The starting design was a 119-residue nanobody set against a DUF6935 domain-containing protein from a Tissierellia bacterium. All structures and binding effects here are a model's informed guesses, and none was measured.

Target: MHFTYPTVPMTDEQLKALPEFGFDSPFKVASLLLLSLCAWSQDREACYQMIDTLKGPQKMSPMDRQFVRDRMMGKGDYLARAYFEGATPDNNYTPNEPYSIDVEENAYTYNDPGYARVQVNTTGADSPRYITLRQKGEEWFVWEFAGILPDIRKPKAEDPWA

Starting nanobody: QVQLVESGGGLVQAGGSLRLSCAASGYTSGLSFMGWYRQAPGKERELVAGIFFLQDLTYYADSVKGRFTISRDNAKNTVYLQMNSLKPEDTAVYYCAAKTRRDPSKLYWGQGTQVTVSS

With residues numbered sequentially along each chain, not by an antibody scheme, the nanobody covered a short helix and its flanking loops near the target's N-terminus. In CDR1, Ser32 rested on target Ala17 and Phe33 on target Pro19. In CDR2, Phe52 spanned the target's Pro6, Thr7, Leu18 and Pro19, while Leu54, Gln55 and Tyr59 met its Glu13, Gln14 and Pro6, respectively. In CDR3, Lys99 lay along target residues 17 to 19, Arg101 formed a salt bridge with target Glu13, Pro104 touched target Lys16 and Phe21, and Leu107 reached target Pro19.

The first round put tyrosine in place of Phe52, leucine in place of Ser105 and aspartate in place of Leu107, and the takeaway was that predicted binding deteriorated sharply. The model could not place the variant reliably. A hydroxyl and a charge had entered positions that faced nonpolar target surface, which may have been costly.

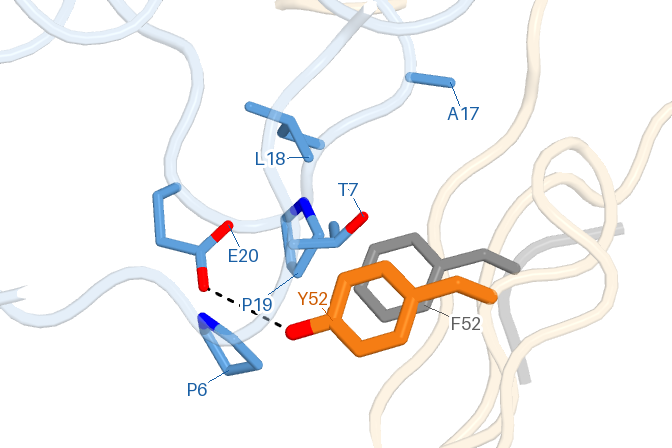
Tyrosine in place of Phe52 near target Pro6, Thr7, Leu18 and Pro19, with the old side chain gray, the new one orange and target residues blue. Throughout, dashed lines are the polar contacts of just the one model drawn; the discussion ignores those that don't recur across predictions.

Next came asparagine in place of Ser32, phenylalanine in place of Leu54 and glycine in place of Tyr59. These were predicted to hurt binding badly, leaving no dependable pose. Glycine removed the ring that had covered target Pro6, while the other two added bulk beside the helix.

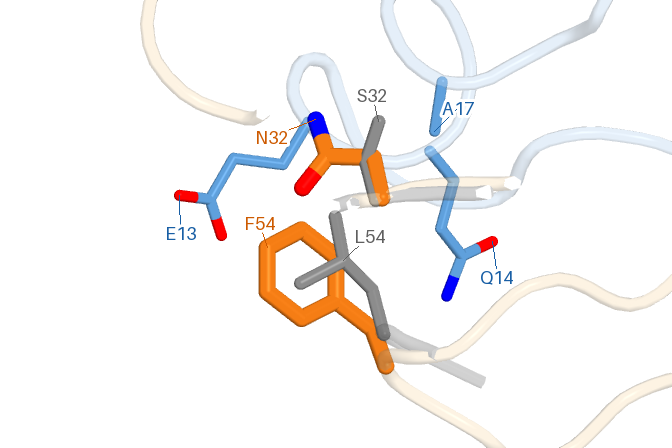
Phenylalanine in place of Leu54 and asparagine in place of Ser32, near target Glu13, Gln14 and Ala17.

For valine in place of Leu54 and tryptophan in place of Tyr59, the model expected binding to rise greatly. Leucine had touched only target Glu13, whereas valine also met Gln14 and Ala17. Tryptophan kept an aromatic face on target Pro6, and the binder's Lys99 gained a hydrogen bond to the backbone of target Phe21. The pair may have seated the nanobody more snugly, and this variant became the incumbent.

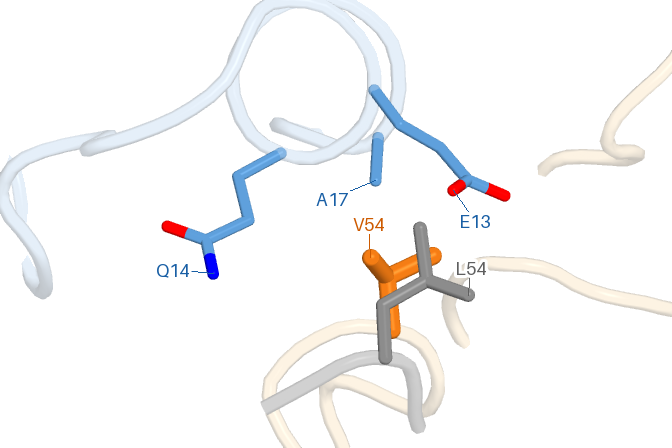
Valine in place of Leu54, beside target Glu13, Gln14 and Ala17.

Round four, with arginine in place of Ser32, leucine in place of Arg101 and glycine in place of Ser105, was flagged for a possible large affinity loss. No trustworthy complex emerged. Leucine could not keep the salt bridge to target Glu13, and arginine may have been too long for serine's spot against target Ala17.

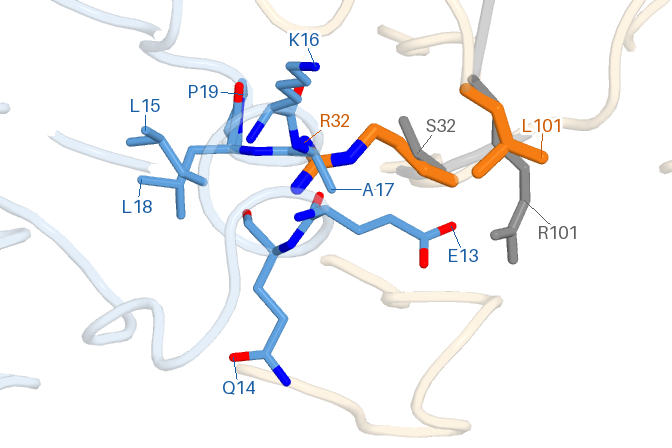
Arginine in place of Ser32 and leucine in place of Arg101, laid onto the earlier pose near target Glu13 through Pro19.

With arginine in place of Val54, asparagine in place of Ser105 and phenylalanine in place of Leu107, the predicted call was much reduced binding. Valine had fitted against the helix, serine had grazed target Phe21 through Phe23, and leucine had met target Pro19. All three replacements were larger, but without a credible pose, crowding remained a guess.

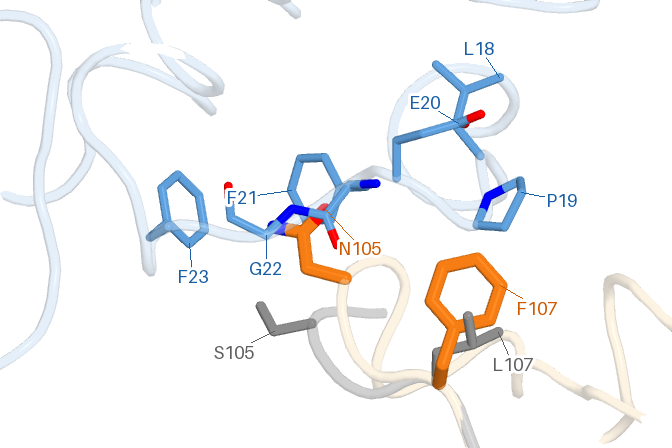
Asparagine in place of Ser105 and phenylalanine in place of Leu107, laid onto the earlier pose near target Leu18 through Phe23.

The takeaway for tyrosine in place of Phe33, phenylalanine in place of Leu57 and phenylalanine in place of Leu107 was a steep drop in predicted binding. Placement was again uncertain. Leu57 had rested on target Thr7 and the other two on target Pro19, where rigid rings in place of leucines may have fitted poorly.

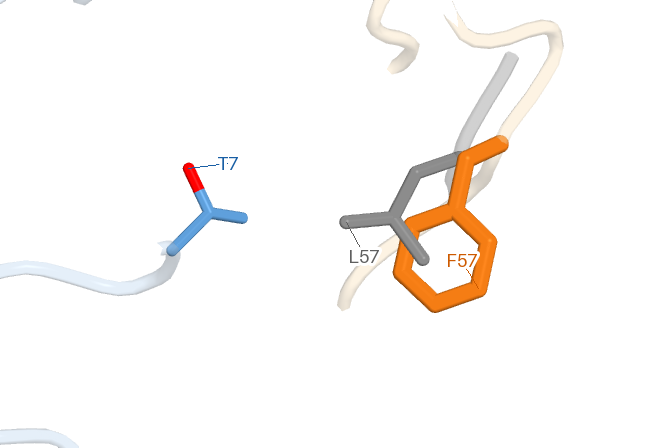
Phenylalanine in place of Leu57, laid onto the earlier pose beside target Thr7.

Then came arginine in place of Phe33, alanine in place of Ser105 and isoleucine in place of Leu107. They were expected to hurt binding severely, and the model settled on no clear arrangement. Trading the ring on target Pro19 for a charged chain was the most drastic change, though the milder two could not be cleared.

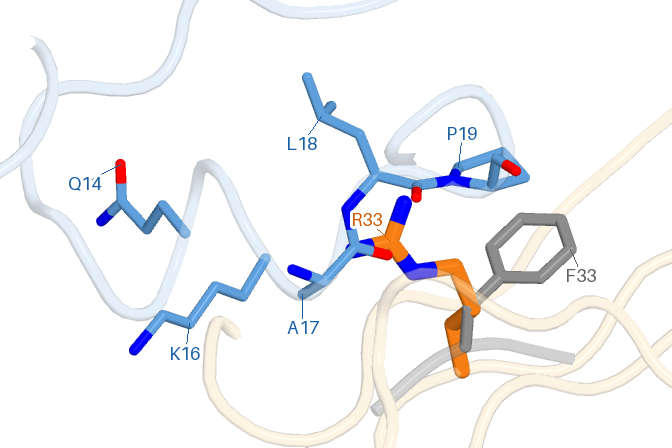
Arginine in place of Phe33, laid onto the earlier pose near target Gln14 and Lys16 through Pro19.

For serine in place of Gly30, leucine in place of Phe52 and tyrosine in place of Trp59, the model expected binding to rise. Position 30 made no lasting contact either way. Leu52 kept target Pro6 and exchanged Thr7 and Pro19 for Leu18, a natural nonpolar partner. The restored Tyr59 touched target Pro98 as well as Pro6. Hydrogen bonds appeared from the binder's framework Tyr37 to target Glu20 and from its Gln55 to the backbone of target Gln14. All three substitutions passed into the new incumbent.

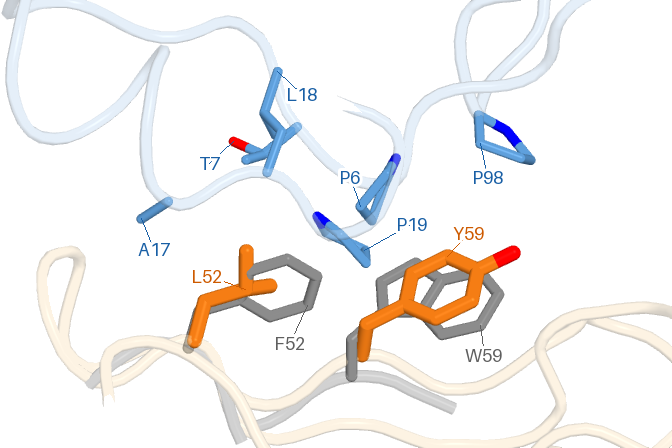
Leucine in place of Phe52 and tyrosine in place of Trp59, near target Pro6, Thr7, Leu18, Pro19 and Pro98.

Round nine, with leucine in place of Val54 and tyrosine in place of Pro104, was flagged for a possible affinity loss. Leu54 touched only target Glu13, while Tyr104 kept proline's partners, target Lys16 and Phe21. The binder's Lys99 gained hydrogen bonds to the target backbone at Lys16 and Leu18, and Leu52 shifted from target Leu18 to Thr7. However, Ser32 left target Ala17 and Gln55 lost its backbone bond, suggesting a looser fit along the helix.

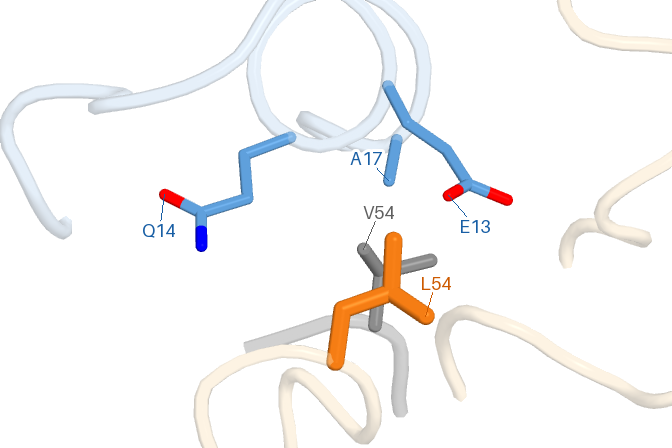
Leucine in place of Val54, beside target Glu13, Gln14 and Ala17.

With tyrosine in place of Phe33 and leucine in place of Arg101, the predicted call was reduced binding. Tyr33 still covered target Pro19, but Leu101 offered target Glu13 only packing where there had been a salt bridge. The recent hydrogen bonds from the binder's Tyr37 and Gln55 disappeared, as did Leu52's contact with target Pro6. Losing the charge pair plausibly contributed.

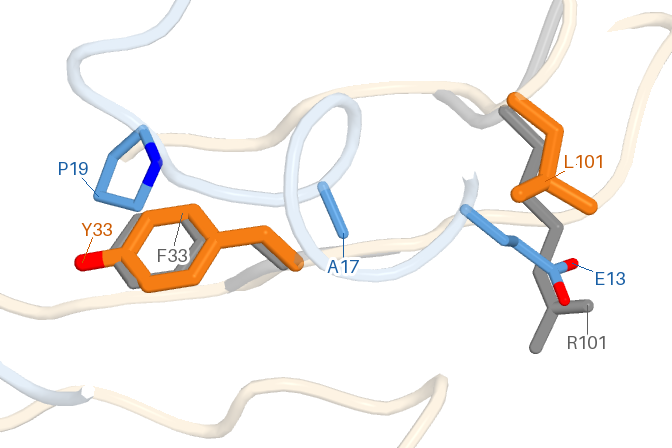
Tyrosine in place of Phe33 and leucine in place of Arg101, near target Glu13, Ala17 and Pro19.

The takeaway for arginine in place of Tyr59, leucine in place of Pro104 and arginine in place of Ser105 was far weaker predicted binding, with no reliable pose. The ring against target Pro6 and Pro98 was gone, and so was a proline that may have shaped CDR3 beside target Phe21.

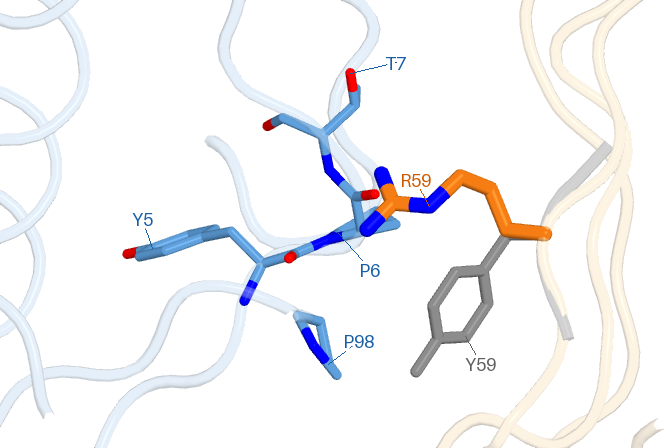
Arginine in place of Tyr59, laid onto the earlier pose near target Tyr5, Pro6, Thr7 and Pro98.

The next round put leucine in place of Phe33, histidine in place of Leu52 and tyrosine in place of Pro104. This was predicted to hurt binding greatly, and the model could not position the nanobody with confidence. Target Pro19 lost an aromatic partner, and polar histidine probably suited target Pro6 and Leu18 less well than leucine had.

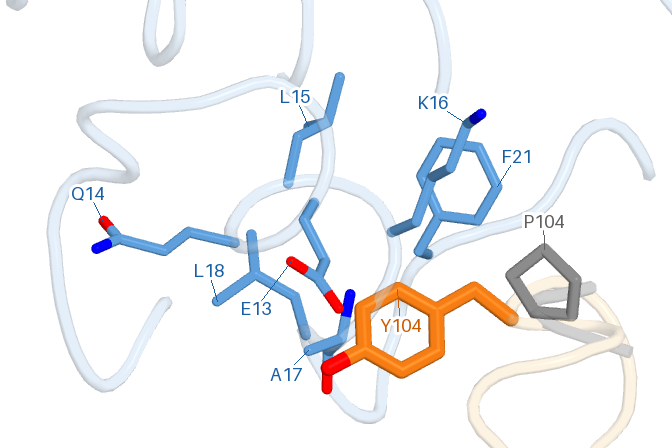
Tyrosine in place of Pro104, laid onto the earlier pose near target Glu13 through Leu18 and Phe21.

For arginine in place of Ser32, isoleucine in place of Val54 and glutamate in place of Ser105, the model expected binding to fall steeply. It found no convincing pose. Isoleucine was a modest change, so suspicion fell more on the long, charged chains replacing serines beside target Ala17 and Phe21.

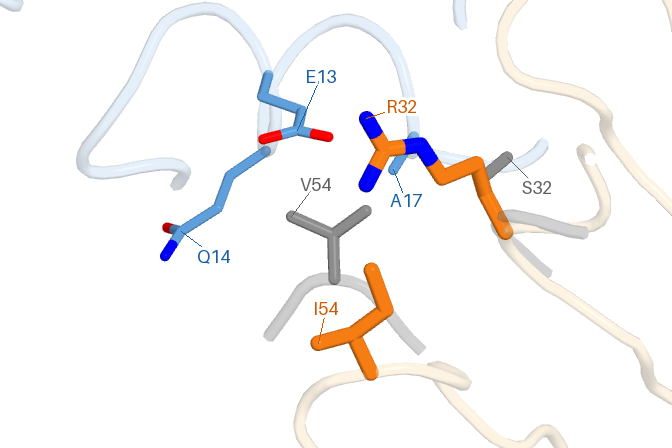
Arginine in place of Ser32 and isoleucine in place of Val54, laid onto the earlier pose near target Glu13, Gln14 and Ala17.

Round fourteen, with asparagine in place of Ser32, tyrosine in place of Phe33 and threonine in place of Tyr59, was flagged for a possible large affinity loss. The pose was unresolved. Threonine was probably too short to cover target Pro6 and Pro98, and asparagine may have crowded target Ala17.

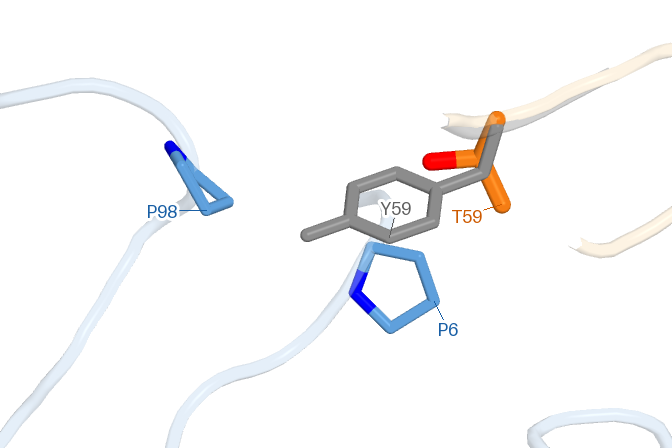
Threonine in place of Tyr59, laid onto the earlier pose near target Pro6 and Pro98.

With tyrosine in place of Phe33, leucine in place of Val54 and glutamate in place of Asp103, the predicted call was enhanced binding. Tyr33 stayed on target Pro19, Leu54 kept target Glu13 and Gln14 but not Ala17, and position 103 remained without a steady contact. The binder's Leu52 traded target Pro6 for Ala17, and Lys99 bonded to the backbone of target Leu18, while the Tyr37 and Gln55 hydrogen bonds were lost. These contacts did not clearly explain the gain. Tyr33 and Leu54 had each appeared in losing variants, so the accompanying substitutions evidently mattered. All three changes were kept.

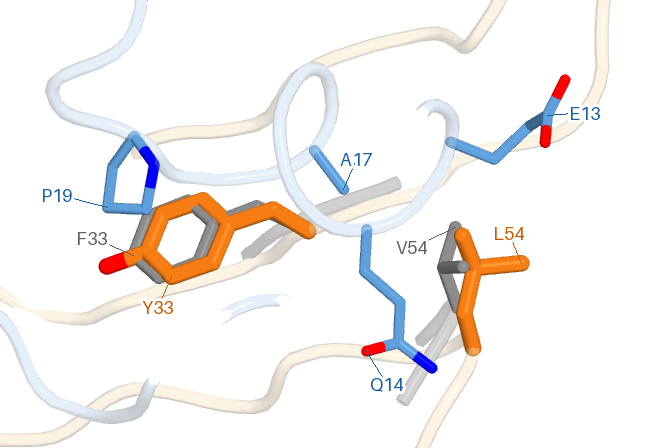
Leucine in place of Val54 and tyrosine in place of Phe33, near target Glu13, Gln14, Ala17 and Pro19.

That incumbent was the best design overall, with a confidently modelled interface and far better predicted binding than the start. It differed by Ser30, Tyr33, Leu52 and Glu103, positions 54 and 59 having returned to their original residues.

Final nanobody: QVQLVESGGGLVQAGGSLRLSCAASGYTSSLSYMGWYRQAPGKERELVAGILFLQDLTYYADSVKGRFTISRDNAKNTVYLQMNSLKPEDTAVYYCAAKTRREPSKLYWGQGTQVTVSS

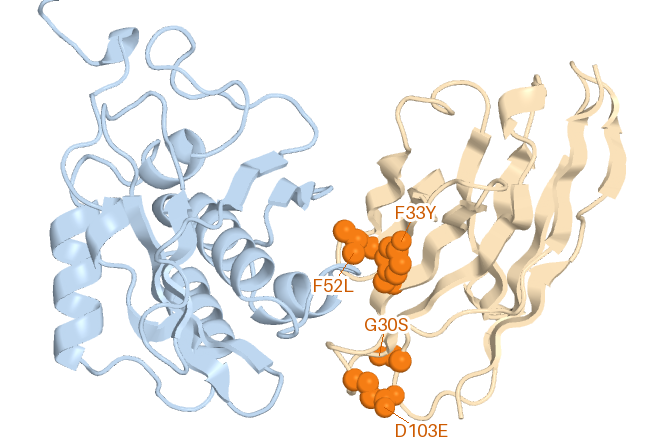
The final complex, with the target pale blue, the binder pale orange and side chains differing from the start as orange spheres.

For this target, the predictions favored aromatic rings on its prolines: phenylalanine or tyrosine at binder position 33 for Pro19, and tyrosine or tryptophan at 59 for Pro6. They favored leucine at 52 against target Ala17 and Leu18, and valine or leucine at 54 against the helix. The binder's small Ser32 on Ala17, Gln55 on Gln14, Lys99 along the backbone at Leu18, and Pro104 against Lys16 and Phe21 completed the interface.

The predictions argued against enlarging Ser32, putting a polar ring at 52, or removing the ring at 33 or 59. Every variant that altered Arg101, Pro104, Ser105 or Leu107 also fared worse, although Arg101's salt bridge was not among the final contacts. Since no substitution was tested alone, these preferences remained inferences from combinations.